# Design review of a nanobody against a CobB/CobQ-like protein

The target was a CobB/CobQ-like glutamine amidotransferase domain-containing protein from Bacillota.

Target sequence: MRIEILFPEYCNLFGDLGNIMYLKACMPDAEFIETSINSEPVFATEEVNLIYMGPMSERAQEKVIAKLMPYKERIEELIQAKQVFLFTGNAMEVLFREIIDGERTIPGLNIFDFSAVRDYAHRYNGNFYGEFNERKLVGCKTQFTMAYGANEHSFFAKGIRGIGINKNTFYEGVRRKNFYGTYLVGPLLVMNPYFTQYLMYHMGIEEPKLAYAEAIKTAYRQRLTELENKKTAMEKE

Starting nanobody, numbered sequentially along the chain: QLQLVESGGGLVQAGGSMRLSCAASRNVRLAVAGWHRQAPGKQRELVAKIFDGDIKYADSVKGRFTISRDNTKNTVYLQMNSLKVEDTAVYYCAAIDFLEFEKYWGQGTQVTVSS

Modelled complex:
Amino acid sequence: MRIEILFPEYCNLFGDLGNIMYLKACMPDAEFIETSINSEPVFATEEVNLIYMGPMSERAQEKVIAKLMPYKERIEELIQAKQVFLFTGNAMEVLFREIIDGERTIPGLNIFDFSAVRDYAHRYNGNFYGEFNERKLVGCKTQFTMAYGANEHSFFAKGIRGIGINKNTFYEGVRRKNFYGTYLVGPLLVMNPYFTQYLMYHMGIEEPKLAYAEAIKTAYRQRLTELENKKTAMEKE
Amino acid sequence: QLQLVESGGGLVQAGGSMRLSCAASRNVRLAVAGWHRQAPGKQRELVAKIFDGDIKYADSVKGRFTISRDNTKNTVYLQMNSLKVEDTAVYYCAAIDFLEFEKYWGQGTQVTVSS
Repeated sequence: MRIEILFPEYCNLFGDLGNIMYLKACMPDAEFIETSINSEPVFATEEVNLIYMGPMSERAQEKVIAKLMPYKERIEELIQAKQVFLFTGNAMEVLFREIIDGERTIPGLNIFDFSAVRDYAHRYNGNFYGEFNERKLVGCKTQFTMAYGANEHSFFAKGIRGIGINKNTFYEGVRRKNFYGTYLVGPLLVMNPYFTQYLMYHMGIEEPKLAYAEAIKTAYRQRLTELENKKTAMEKE
Repeated sequence: QLQLVESGGGLVQAGGSMRLSCAASRNVRLAVAGWHRQAPGKQRELVAKIFDGDIKYADSVKGRFTISRDNTKNTVYLQMNSLKVEDTAVYYCAAIDFLEFEKYWGQGTQVTVSS
């Protein structure tokens, strides 16, 4: 079991490496490989069970795009082969057609036909309550970017409360085969035991066991109750 | 607690066909569902599984066996064609419920293929 963590010296915002810390607790015998921006990714030539990338600064996105551009076809090949990817926050935008920053347009890898639009004046901060595979899913968003593109047949999660990839849809994130991209942070895996087990299963674990399972499931049910209460505000300042 | 009950087993001649059914006590649409078998003196082995639109077969049964499910009846099927003597085994239905992540087994149904 081998987990590749892309560019953790840049891709480490919002405590989102907590996803990796939780996976280490769930899979203590797994190999966690940290790939530096200055090194060739392991996935370029070798098999791994998960390719992970967390949120990063806007300046870091341009460096990561430049680093990954030579591997576009390899990434497309791996997605088609059902390789498991988890890209959280603005990490998924690296694979979009473009990122629009005022008058400037930054080309992405163009694997997904989406446009990310930066708006530094209007940070969205809020809760999310929705479904992944018809199971309830909870999370948080902290983002200056909204994404535009058709994801009604390729979303990660369908929102019930909160916003999707932008304020005009409930369809959150981007999914293609076993690629999972989402703006949900918080960390996503600790908050969602079903998705964590689902992810581990597709990584090749026939019977995934969650660390701290009873505490995690109790916290999950408590958050569901909180977010199902209509008095709970979804958007925060 | 999820309960699984197999039916449809019995005696069949080589080259024949048989359909196994696995009735679940509740909806298993979002679970990994599958069939395993255990021949005398052998370890239990996967035969087929279905999850999230993906189907996997053991190499020994590819092209001869077909797994399917009917979510309105909470039932998983195994259609077995071109049966061989080596297909003789106890066949077990299995399901994994991801939220609780427990693996549930049926009690098994005997399939005997005579030459």

All structures and binding changes described here were computed by a model, not measured.

Trial 1. After F98W, the binder was predicted to have about the same affinity as the starting design, which remained the reference. The substitution enlarged an aromatic side chain in CDR3. Neither version could be placed reliably on the target, so contacts could not explain the result.

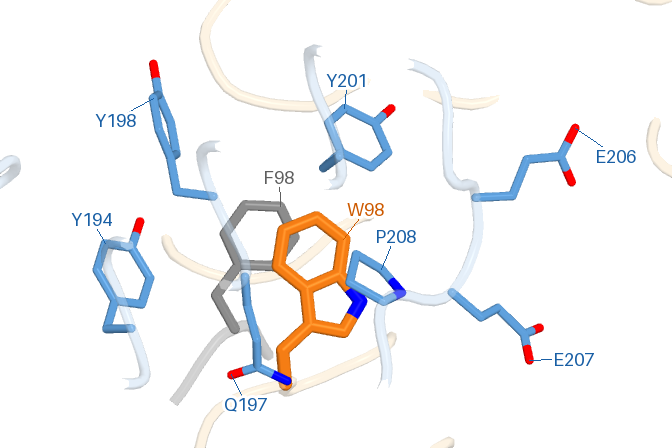
F98W is shown with the old side chain in gray, the new one in orange and target residues, including Tyr194, Gln197 and Tyr201, in blue. Here and below, any dashes link polar atoms that lie close in one sampled model; the discussion ignores those that don't recur across predictions.

Trial 2. The predicted affinity of F51N/L99E trailed that of the reference, and the pair was dropped. Hydrophobic residues in CDR2 and CDR3 became polar and charged, respectively. Losing nonpolar surface may have hurt, but no dependable model of the complex supported that reading.

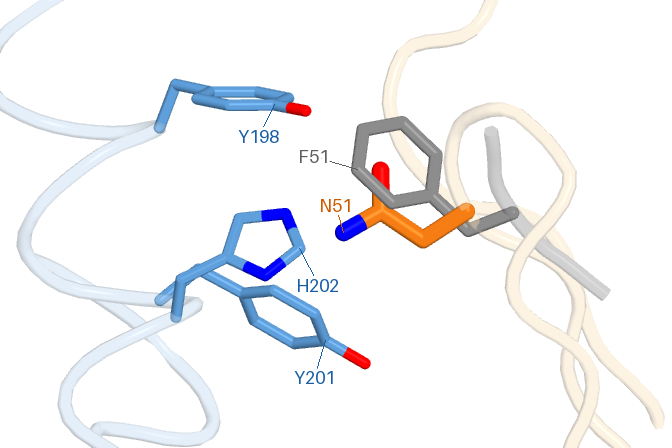
F51N is shown with target Tyr198, Tyr201 and His202.

Trial 3. With K49Q/F98Y, the modelled interface was plausibly less stable, and the reference stood. The substitutions removed a positive charge from CDR2 and added a ring hydroxyl in CDR3. The binder's placement was still uncertain, leaving the loss unexplained.

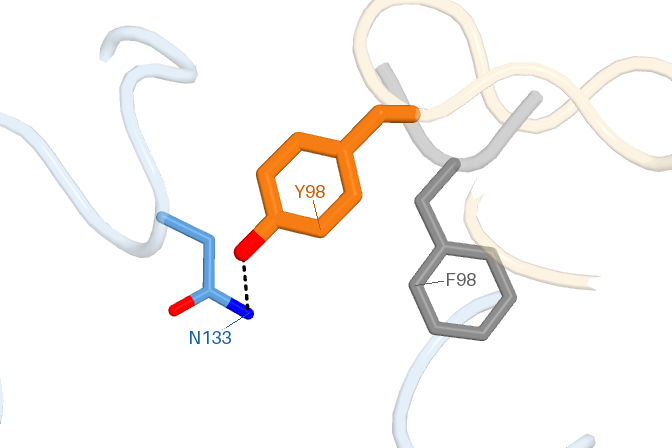
F98Y is shown with target Asn133, the old binder laid onto the new pose.

Trial 4. F51I was predicted to make a looser binder than the reference and was not kept. This CDR2 position stayed hydrophobic but traded a flat ring for a β-branched chain. Hydrophobicity alone therefore seemed insufficient, although there were no trustworthy contacts to show why.

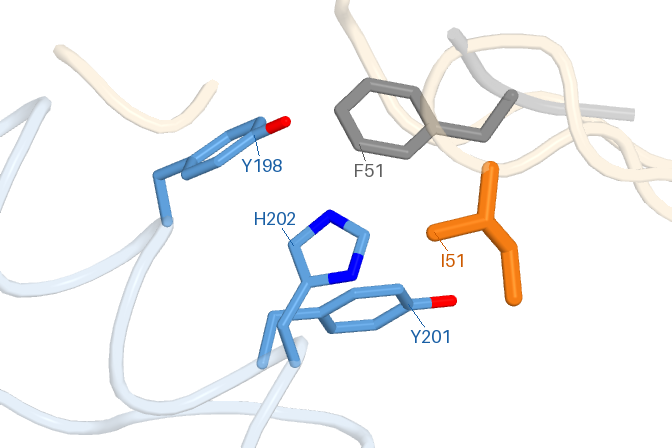
F51I is shown with target Tyr198, Tyr201 and His202.

Trial 5. When F51L/G53D was made, computed affinity climbed, and the variant became the reference. The binder now took a defined position, with its CDR2 Leu51 against Tyr198 and Tyr201 on a target helix. Leucine, which branches farther from the backbone than isoleucine, may have fitted these rings better. Binder Asp53 only grazed target Lys82. This trial alone could not divide the credit between the substitutions.

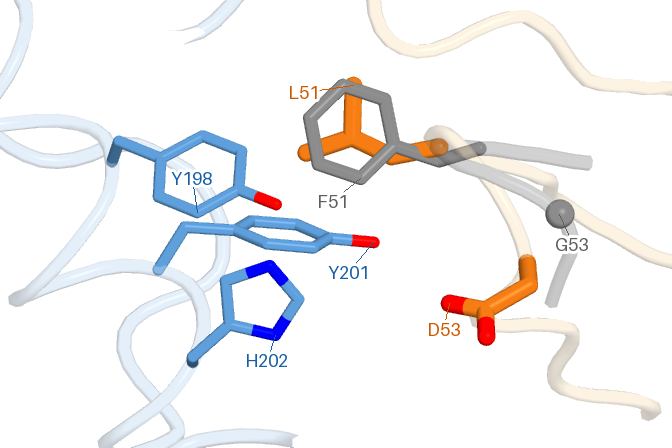
F51L/G53D is shown with target Tyr198, Tyr201 and His202.

Trial 6. Variant L30S/A33M behaved in the model as an improved binder and became the reference. In CDR1, Leu30 had rested against target Arg135. Ser30 instead hydrogen-bonded to that arginine and lay against target Tyr194, with which it formed a backbone hydrogen bond. Binder residue 33 made no consistent target contact as either alanine or methionine. Elsewhere, binder Asn27 gained a hydrogen bond to target Glu134, and binder Asp52 and Asp53 gained salt bridges to target Arg175 and Lys82, respectively, while binder Leu99 left target Tyr194. A small polar residue plausibly suited this polar patch, but an indirect contribution from Met33 could not be excluded.

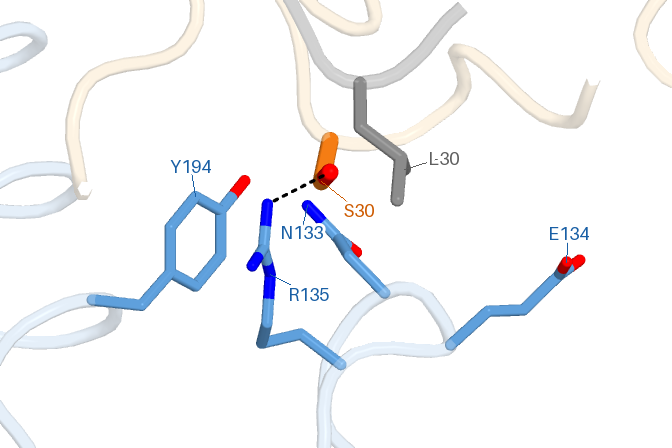
L30S is shown with target Asn133, Glu134, Arg135 and Tyr194.

Trial 7. After L51F, the binder showed a predicted loss in affinity, so Leu51 stayed. Both side chains contacted target Tyr198, Tyr201 and His202. With phenylalanine restored, binder Asp54 lost contact with target His202, while binder Ser30 gained packing against target Arg135. The reversion isolated a preference for leucine, perhaps because the larger, rigid ring disturbed the seating of CDR2.

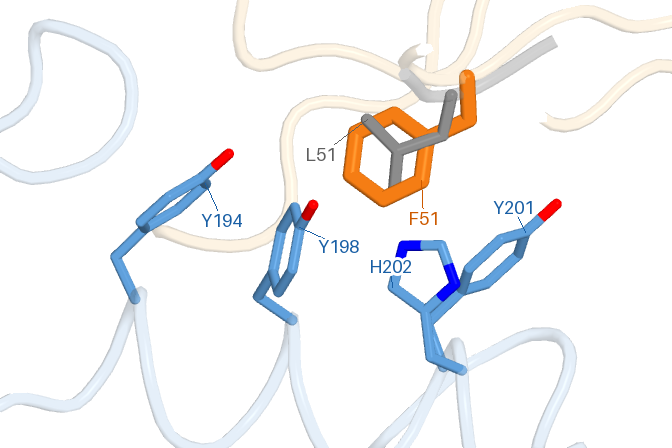
L51F is shown with target Tyr194, Tyr198, Tyr201 and His202.

Trial 8. The computed affinity of D52Y/D53N fell short of the reference, and both CDR2 aspartates were retained. Binder Asp52 had formed a salt bridge with target Arg175 and hydrogen bonds to target Asn133 and Tyr198, also lying against that tyrosine. Tyr52 merely leaned on Asn133. Binder Asp53 had held target Lys82 through a salt bridge and a backbone hydrogen bond, whereas Asn53 found no lasting partner. Binder Asn27 and Ser30 also lost hydrogen bonds, and Leu51 parted from target His202. Acidic residues probably suited this basic patch, although the cost of each substitution was not separated.

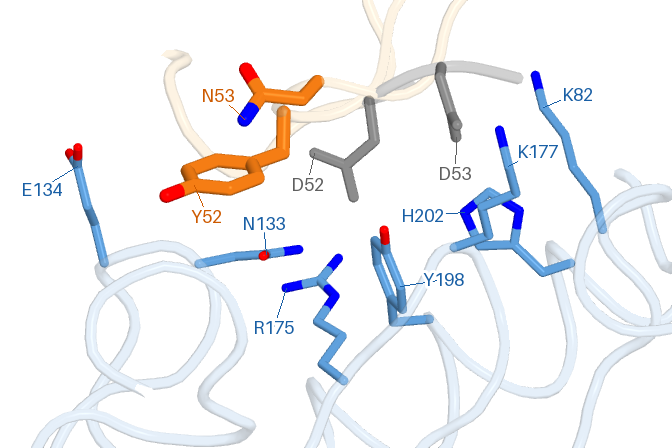
D52Y/D53N is shown with target residues including Lys82, Asn133, Arg175 and Tyr198.

Trial 9. With F98P, the interface was predicted to be far less stable, and the substitution was discarded. Binder Phe98 had nestled against target Tyr194, Gln197, Tyr198, Tyr201 and Pro208, with a backbone hydrogen bond to Gln197. The proline variant could no longer be positioned with confidence. Proline lacks both the aromatic surface and a backbone NH, and it restricts loop shape, any of which could have undone this CDR3 anchor.

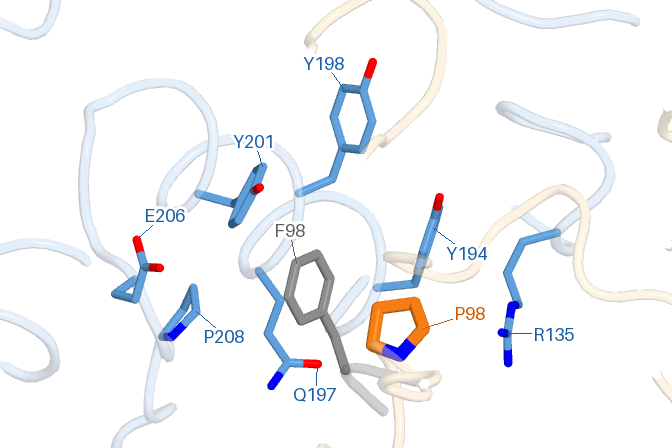
F98P is shown with target residues including Tyr194, Gln197, Tyr198, Tyr201 and Pro208.

Trial 10. K49I/D53Y was predicted to give a far looser binder, and the reference was unchanged. The pair removed the CDR2 salt bridges from binder Lys49 to target Glu206 and from binder Asp53 to target Lys82. No reliable binding geometry remained. Lost charge pairing or poorly accommodated new side chains could have been responsible, and neither substitution could be blamed alone.

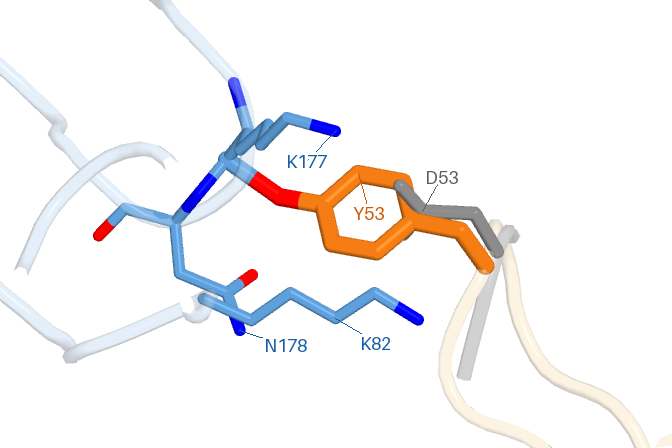
D53Y is shown with target Lys82, Lys177 and Asn178.

Trial 11. When K49L/F101Y was made, predicted affinity was roughly preserved, and the pair was not adopted. Binder Leu49 gave up the salt bridge to target Glu206 and only brushed target Tyr201. In CDR3, Phe101 had contacted target Gln197, Pro208 and Lys209. Tyr101 lay against target Lys209 and Ala213 and hydrogen-bonded to the backbone of target Leu210. Either the salt bridge mattered little or the tyrosine's contacts offset its loss.

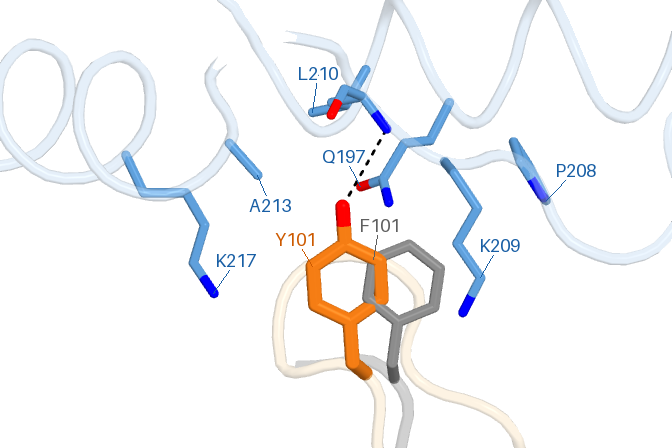
F101Y is shown with target residues including Pro208, Lys209, Leu210 and Ala213.

Trial 12. Variant D54S behaved in the model as a greatly improved binder and became the reference. In CDR2, Asp54 had touched only target His202. Ser54 reached target Tyr201 as well, and binder Leu51 gained a backbone hydrogen bond to His202. A smaller, neutral residue may have let the loop settle against the helix without the cost of partly burying a charge. The salt bridges from binder Asp53 to target Lys82 and from binder Lys103 to target Glu207 disappeared, suggesting that neither was essential.

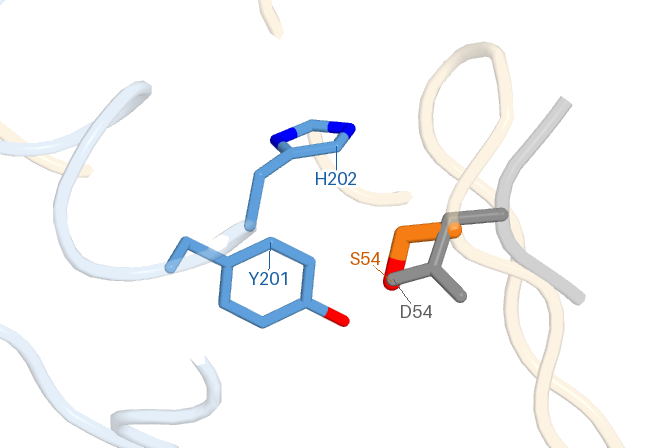
D54S is shown with target Tyr201 and His202.

Trial 13. After F101E, the binder showed a predicted gain in affinity, and the substitution was carried into the reference. Binder Phe101 had by then been making only glancing contact with target Gln197 and Pro208. Glu101 formed a salt bridge with target Lys217. The gain probably came from exchanging an underused CDR3 ring for a charge that complemented the nearby helix.

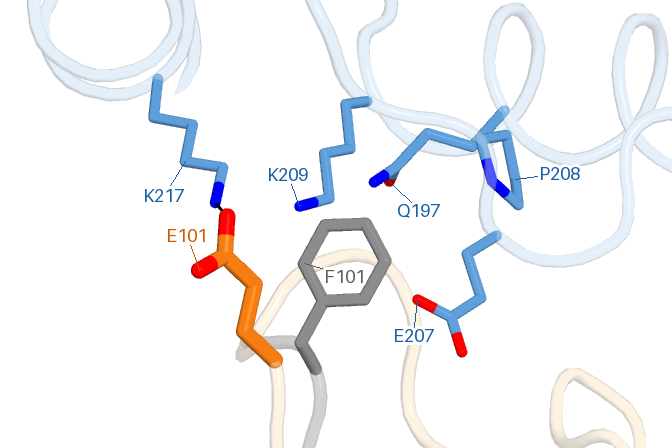
F101E is shown with target residues including Gln197, Pro208 and Lys217.

Trial 14. The predicted affinity of L51P/L99F fell far below that of the reference, and the pair was rejected. Binder Pro51 kept only target Tyr201, losing leucine's packing with Tyr198 and His202 and the backbone hydrogen bond to His202. Binder Phe99 kept leucine's contacts with target Arg135, Pro193, Gln197 and Lys217 and added Tyr194 and Tyr220, while binder Phe98 reached target Glu207. However, binder Arg29, Asp53 and Ser54 lost interactions with target Asn133, Lys82 and Tyr201, respectively. The pattern suggested that proline had distorted CDR2, but neither substitution was tried alone.

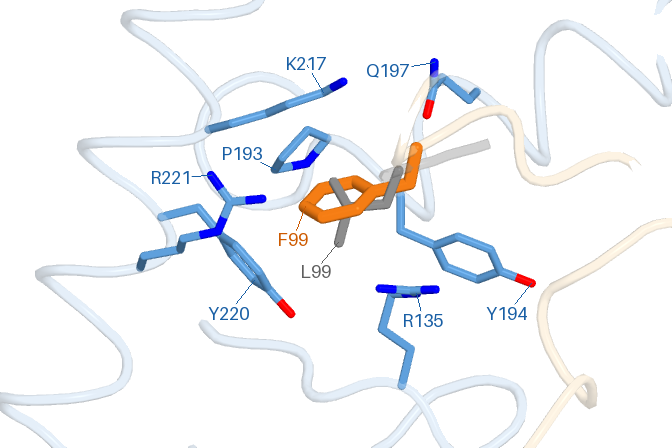
L99F is shown with target residues including Arg135, Pro193, Tyr194, Lys217 and Tyr220.

The best design overall came from trial 13. It carried L30S/A33M/F51L/G53D/D54S/F101E and was predicted to bind far better than the start, with a confidently modelled interface.

Final sequence: QLQLVESGGGLVQAGGSMRLSCAASRNVRSAVMGWHRQAPGKQRELVAKILDDSIKYADSVKGRFTISRDNTKNTVYLQMNSLKVEDTAVYYCAAIDFLEEEKYWGQGTQVTVSS

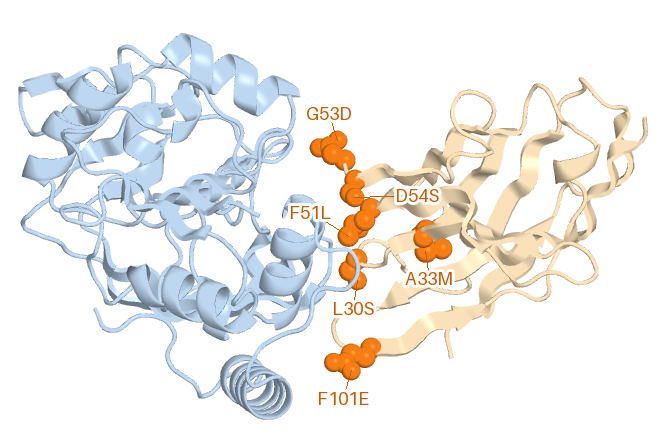
The whole final complex is shown with the target in pale blue, the binder in pale orange and side chains that differ from the start as orange spheres.

The predictions favored a binder that covered the target's helical face at Tyr194, Gln197, Tyr198, Tyr201 and His202 with well-fitted hydrophobic residues flanked by small polar ones. On the binder, that meant an aromatic ring at 98, leucine at 51 and serine at 54, the last giving the largest predicted gain of any trial. Serine at binder position 30 supplied hydrogen bonds to target Arg135 and Tyr194, though it was introduced only alongside Met33. Binder Leu99 added packing and backbone hydrogen bonds but was never varied alone.

Around that core, the predictions favored complementary charge, notably binder Glu101 facing target Lys217 and, less directly tested, binder Asp52 facing target Arg175. Binder Asp97 and Glu100 paired with target Arg135 and Arg221, respectively, and binder Lys49 and Lys56 both paired with target Glu206, although none of these pairs was shown to be necessary. The binder choices to avoid were proline at 98, phenylalanine or isoleucine at 51, and aspartate at 54. On the weaker evidence of paired substitutions, so were proline or asparagine at 51 and tyrosine at 52 or 53.